Student: The target is the iron donor protein CyaY from Pajaroellobacter abortibovis, possibly one domain of it.
Target sequence: MGRDMESIIYDRRVEDVFRRLDKGLEKVDCSLVDYNREEDVVKMTFRNGKQCVLNTRRAASQIWLAARAKGWHFSYDEASGQWIDGKHGRMELFSTIASIVQEESGLVLQWGE
Starting antibody, heavy and light variable chains: VH: QVQLVQSGAEVRKPGASVKVSCKASGDSFSDSAFSWVRQAPGQGLEWMGGIILINGEANYAQAFQGRVTITANESTSTAYMELSSLRSEDTAIYYCARLNVLNFDRDYWGAGTLVTVSS VL: DIQMTQSPSTLSASIGDRVTITCRASEGISNGLAWYQQKPGKAPKLLIYKGTKLKSGAPSRFSGSGSGTDFTLTISSLQPDDFATYYCQQRRYSPRTFGGGTKLEIK
All structures and outcomes here are computed, not measured: each binding effect is read from a predicted complex and how well its interface scores.

Numbering each chain sequentially, heavy E57 in CDR-H2 sits against target R58, a helix residue, and forms a salt bridge with it. What does E57R do to the starting design?

Tutor: It is predicted to be severely damaging, so the starting design remains the running best. The original glutamate pairs its negative charge with the positive charge of target R58. With arginine there, the model no longer settles on a placement it can trust, so no new contacts can be read. A likely reason is that an attraction has been replaced by two like charges.

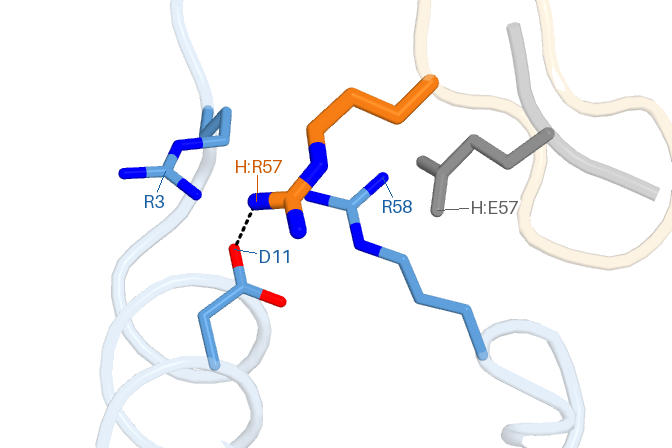
Heavy E57R, with the old side chain in gray, the new one in orange and target residues R3, D11 and R58 in blue. Dashes in these pictures mark polar contacts in a single prediction; the discussion ignores those that don't recur across predictions.

Student: Also in CDR-H2, heavy I54 rests against target N55, a strand residue. What happens with I54R, again on the starting design?

Tutor: This mutant comes out far behind in the prediction, and I54 stays. The isoleucine offers a compact, greasy surface to target N55. The arginine is longer and charged, and the model again gives no reliable placement. Perhaps this spot has no good use for a charge, though without a trustworthy pose that is only an inference.

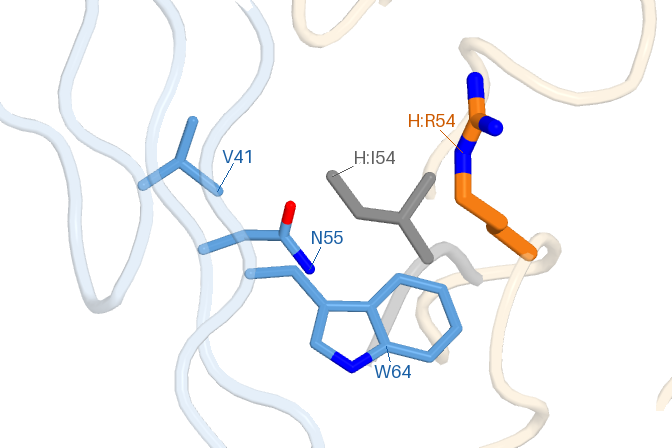
Heavy I54R, shown with target residues V41, N55 and W64.

Student: On the light chain, S94 in CDR-L3 hydrogen-bonds to target E39, which lies in a loop. How does S94G fare on the starting design?

Tutor: It is predicted to be tolerated, ranking about level with the running best, which is kept. Glycine has no side chain to replace the serine's, so the hydrogen bond disappears and only a slight contact with target E39 remains. That bond probably contributes little to the predicted binding.

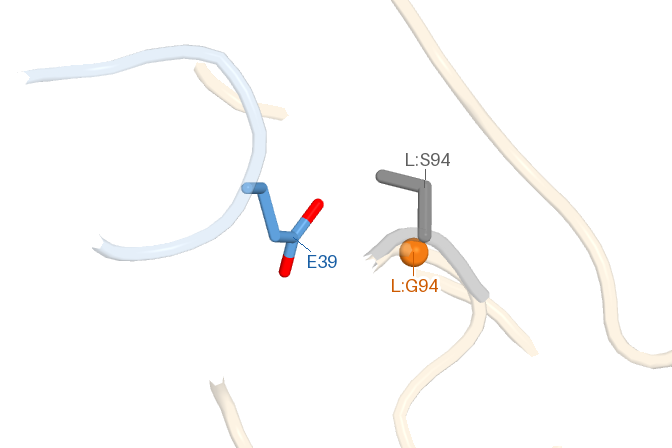
Light S94G, shown with target residue E39.

Student: Now two substitutions together in CDR-H3, on the starting design: heavy L99N and heavy N103E. L99 only grazes target E38, and N103 only grazes target K43, both strand residues. What does the pair do?

Tutor: The pair is predicted to be advantageous, and both substitutions are carried into the running best. Heavy N99 gains a hydrogen bond to target E38, a sensible match between a polar side chain and a charged one. Heavy E103 still only grazes target K43, although their charges are opposite. Nearby, heavy I54 now reaches target V41 and makes a backbone hydrogen bond to target N55, and heavy L102 settles against target K43. Heavy N55 loses its contact with the side of target T56. Since the two were changed together, the gain can't be assigned to either one.

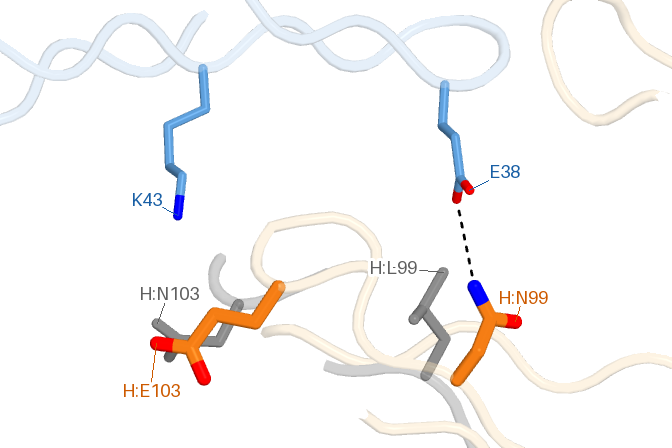
Heavy L99N and N103E, shown with target residues E38 and K43.

Student: With N99 and E103 in place, what does heavy E57R do at the target R58 contact?

Tutor: This time the mutant is superior by the score, and R57 joins the running best. The salt bridge with target R58 is gone, and the two arginines lie against each other despite their like charges. Heavy N55 gains a side-chain hydrogen bond to the backbone of target T56. These contacts don't really explain the improvement. What they do show is that the same substitution can be predicted to fail in one background and succeed in another, so the verdict on position 57 depends on the rest of the interface.

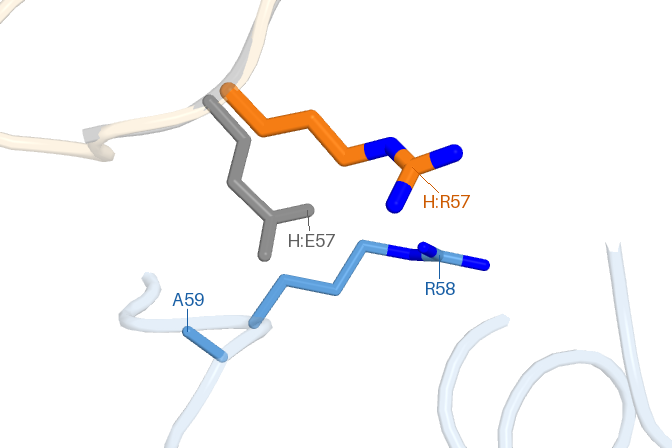
Heavy E57R in the newer background, shown with target residues R58 and A59.

Student: The running best now carries heavy N99, E103 and R57. Light R91 in CDR-L3 lies against target E38, forms a salt bridge with it, and shares a backbone-to-backbone hydrogen bond with target E39. What about R91Y?

Tutor: It is predicted to be damaging, so R91 is retained. Tyrosine still rests against target E38, and the backbone hydrogen bond to target E39 survives. What disappears is the salt bridge, because tyrosine carries no positive charge to offer the glutamate. Heavy F104 also loses its contact with target N36. The missing charge pair is the likeliest reason for the drop.

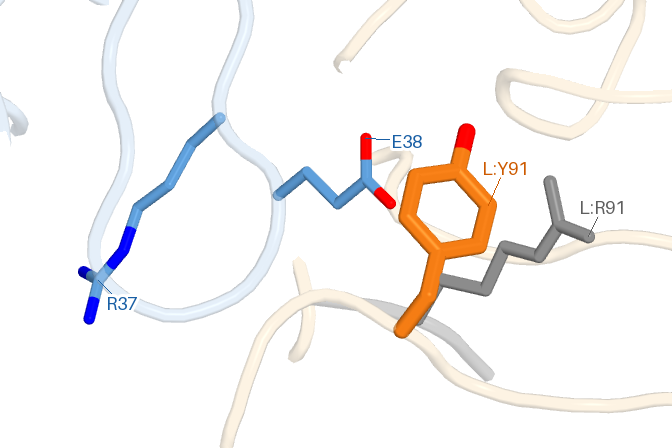
Light R91Y, shown with target residues R37 and E38.

Student: And light S94Y, where the serine now sits against target E39?

Tutor: The mutant comes out behind in the prediction, and the serine stays. The antibody is modelled in a different pose, with light Y94 against target S31 instead of target E39. Tyrosine is much bulkier than serine, so it may not fit the original arrangement. With the whole pose changed, a contact-by-contact comparison says little more.

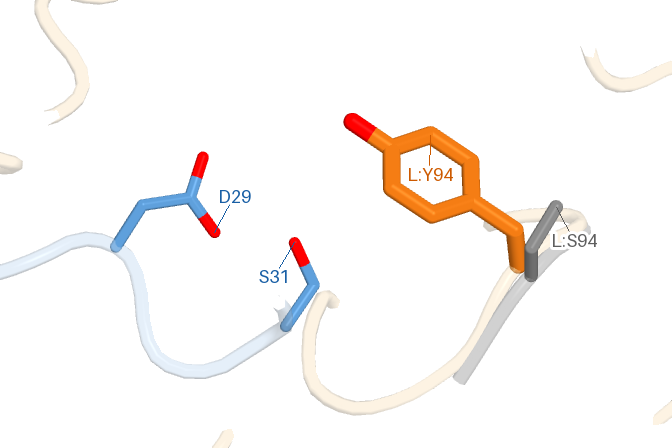
Light S94Y, with the old binder laid onto the new pose and target residues D29 and S31 shown.

Student: Heavy I52 in CDR-H2 lies against target E39 and V41. The neighborhood is acidic, so what does I52K do?

Tutor: It is far inferior by the score, and I52 is kept. The lysine does form salt bridges, with target E39 and D40, and heavy F104 moves against target V41. But lysine's own contact with V41 is gone, as are both heavy I54's contact with V41 and its backbone bond to target N55, along with heavy N99's hydrogen bond to target E38. The new charge pairs apparently don't make up for the lost greasy contact and the disturbed neighbors.

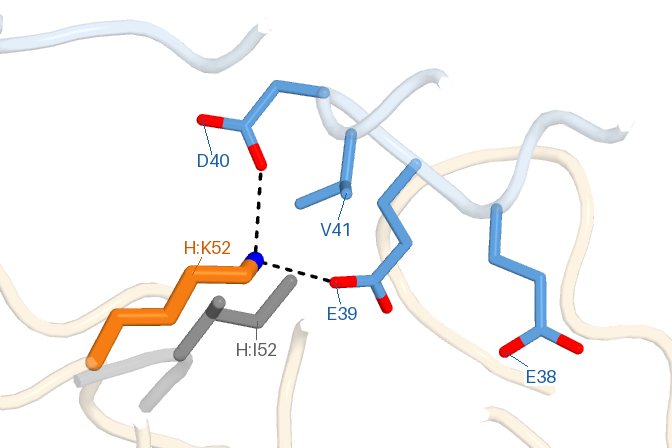
Heavy I52K, shown with target residues E38, E39, D40 and V41.

Student: Light R92 in CDR-L3 forms salt bridges with target D22 and E26 while lying against target R37, a like charge. Does R92K change anything?

Tutor: Yes, it is predicted to be advantageous, and K92 enters the running best. Lysine keeps the positive charge and every contact listed for the arginine, including the backbone-to-backbone bond with target E39. The differences lie elsewhere: heavy F104 now rests against target K43, while light K50 lies against target N36 and trades its hydrogen bond there for one to the backbone of target R37. The contacts at position 92 itself don't explain the gain.

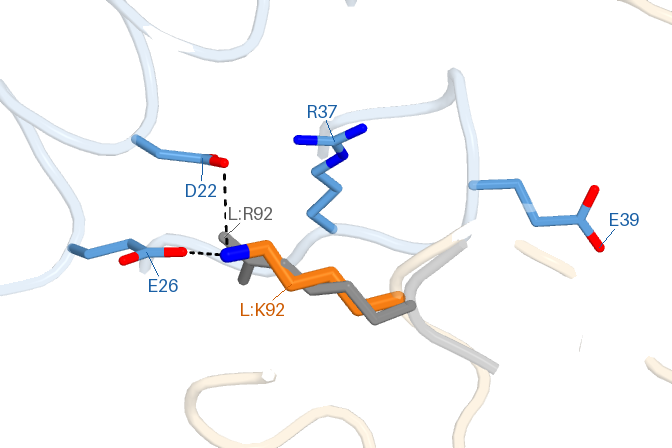
Light R92K, shown with target residues D22, E26, R37 and E39.

Student: The next mutant has two substitutions. Heavy F104L changes a CDR-H3 residue lying against target N36 and K43, and light S30G removes a CDR-L1 side chain that hydrogen-bonds to target E26. How do they do together?

Tutor: They come out far behind in the prediction, and neither is carried forward. Heavy L104 touches target N36 and E38 but no longer K43. Light G30 loses the hydrogen bond and only grazes target E26. Light K50 also shifts, pairing with target D34 and bonding to N36 instead of the backbone of R37. This mutant alone can't say which substitution does the harm.

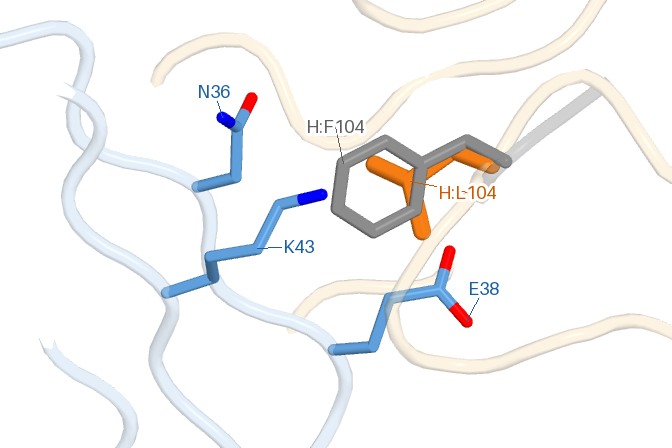
Heavy F104L, shown with target residues N36, E38 and K43.

Student: Another pair: heavy N55S in CDR-H2, where the asparagine makes only slight contacts with target residues from D40 to R58, and light S94H, where the serine both touches and hydrogen-bonds to target E39. What is the result?

Tutor: The pair is predicted to be severely damaging, and the running best stands. Heavy S55 still makes only slight contacts, now without V41. Light H94 stays against target E39 but loses the hydrogen bond. There are gains too: heavy N59 bonds to E39, and light K50 pairs with D34 and bonds to N36, giving up the backbone of R37. These modest changes don't account for so large a drop, and the two substitutions can't be separated.

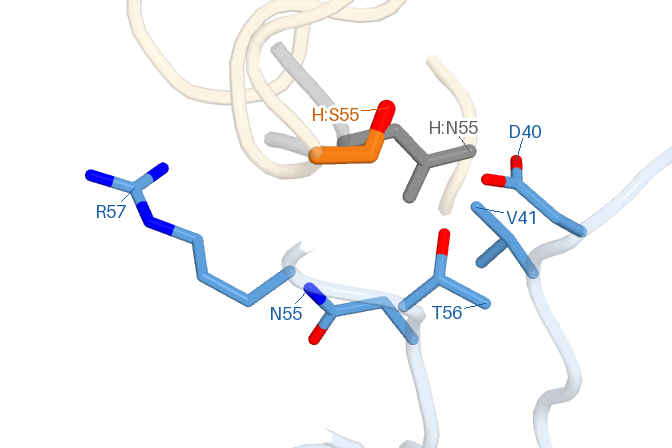
Heavy N55S, shown with target residues D40, V41, N55, T56 and R57.

Student: What does light S30G do by itself?

Tutor: It is predicted to be tolerated, about equal to the running best, which stays unchanged. The hydrogen bond to target E26 is lost here as well, leaving a slight contact, so that bond seems to matter little. It also suggests that S30G is not enough to explain the heavy loss seen when it was paired with F104L.

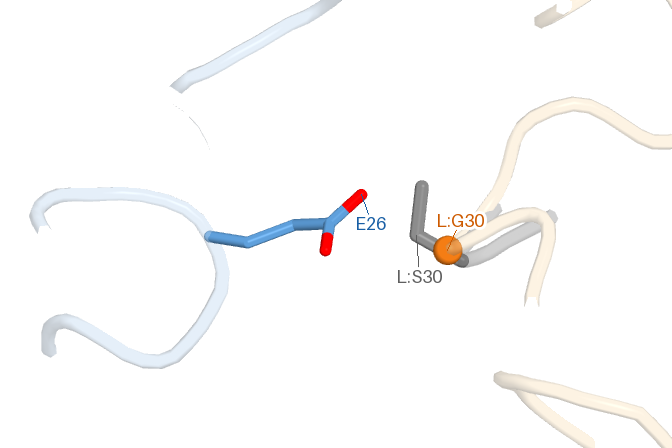
Light S30G, shown with target residue E26.

Student: Heavy V101 in CDR-H3 lies against target V41. What if it is trimmed, with V101A?

Tutor: The mutant is far inferior by the score, and V101 remains. Alanine is smaller and only grazes target V41. Heavy I54 loses its contact with V41 and its backbone bond to target N55, and heavy N99 loses its bond to target E38. New polar contacts appear, from heavy N55 to D40 and from light K50 to D34 and N36, yet the ranking still falls. Lost greasy contact around V41 is a reasonable inference.

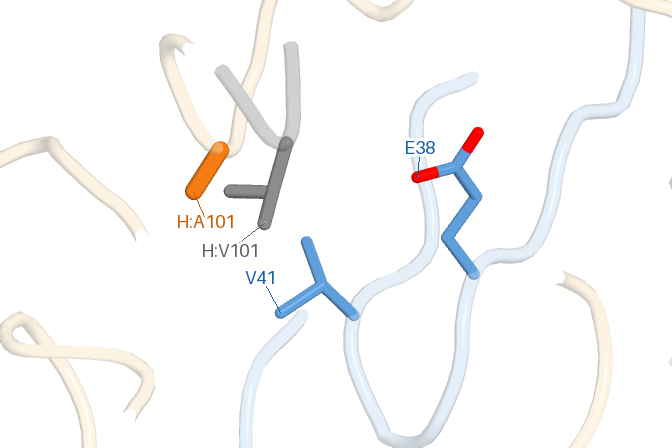
Heavy V101A, shown with target residues E38 and V41.

Student: And heavy F104L without any partner?

Tutor: Alone, it is still predicted to be severely damaging, so F104 stays. The pose shifts, and heavy L104 only grazes target E38, having left N36 and K43. Light K50 loses its bond to the backbone of R37, and light S94 its bond to E39. Leucine is greasy too, but it is smaller and lacks the aromatic ring, which probably matters here.

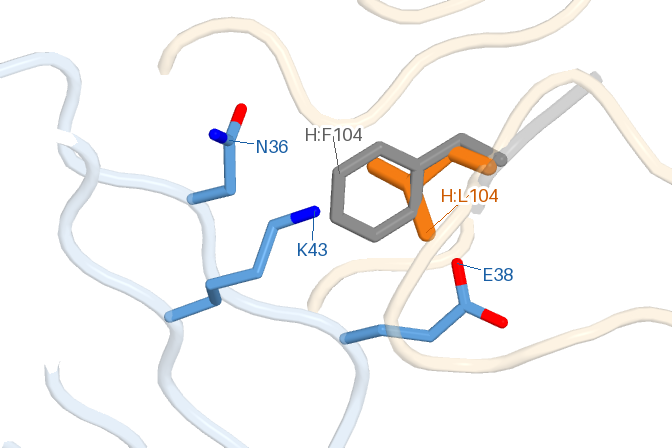
Heavy F104L on its own, shown with target residues N36, E38 and K43.

Student: One more pair: heavy V101I, which enlarges the residue against target V41, and light S94I, which replaces the serine at target E39. What does the prediction say?

Tutor: The pair comes out far behind, and both original residues stay. The model finds no dependable placement for either isoleucine, so there are no new contacts to interpret. Extra bulk may be the problem, but the pair doesn't show at which position.

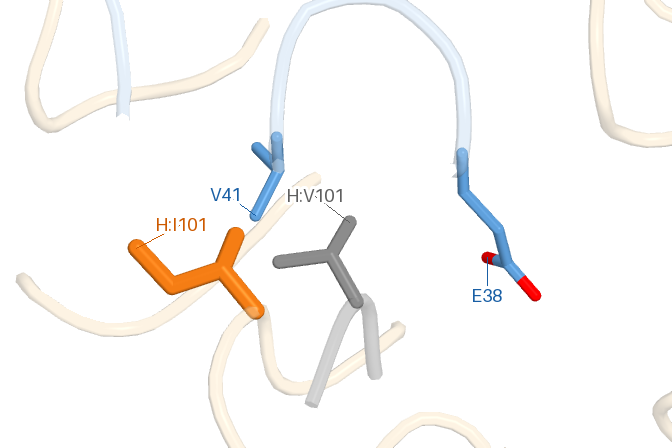
Heavy V101I, shown with target residues E38 and V41.

Student: Which design is the overall best, then?

Tutor: The one carrying heavy E57R, L99N and N103E with light R92K. It is predicted to be far superior to the starting design.
Final heavy and light chains: VH: QVQLVQSGAEVRKPGASVKVSCKASGDSFSDSAFSWVRQAPGQGLEWMGGIILINGRANYAQAFQGRVTITANESTSTAYMELSSLRSEDTAIYYCARNNVLEFDRDYWGAGTLVTVSS VL: DIQMTQSPSTLSASIGDRVTITCRASEGISNGLAWYQQKPGKAPKLLIYKGTKLKSGAPSRFSGSGSGTDFTLTISSLQPDDFATYYCQQRKYSPRTFGGGTKLEIK

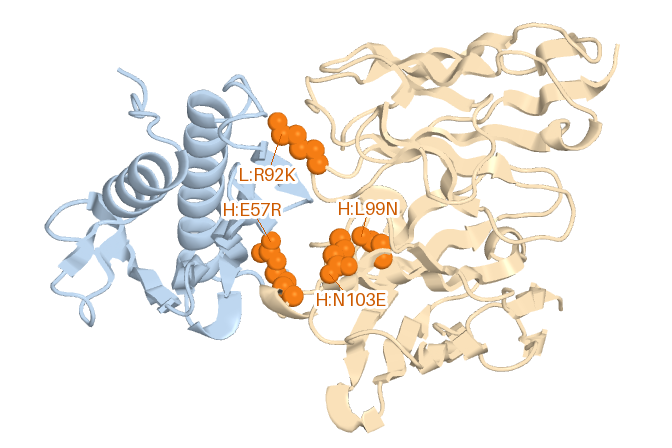
The whole final complex, with the target in pale blue, the binder in pale orange and the side chains that differ from the start as orange spheres.

Student: What does this target want from a binder?

Tutor: The predictions favor a greasy patch around target V41, flanked by positive charge from the light chain. On the heavy chain, I52 and V101 supply the patch. Lysine at 52 and alanine at 101 both fare far worse, so avoid charge at the first and trimming at the second. I54 joins them, and arginine there did badly in the starting design. Position 104 favors a large aromatic, since leucine fails both alone and in a pair.

On the light chain, keep a positive charge at 91 for target E38 and at 92 for target D22 and E26, where lysine ranks above arginine. Position 94 favors something small: glycine is tolerated and tyrosine is worse, while histidine and isoleucine were tried only in losing pairs. Position 30 is forgiving, at least toward glycine.

Two lessons keep their doubt. Heavy N99 and E103 help as a pair, with their shares unknown. Arginine at heavy 57 is favored only once that pair is present; in the final model it also forms a salt bridge with target D11. A substitution that fails in one background may deserve another look after its surroundings change.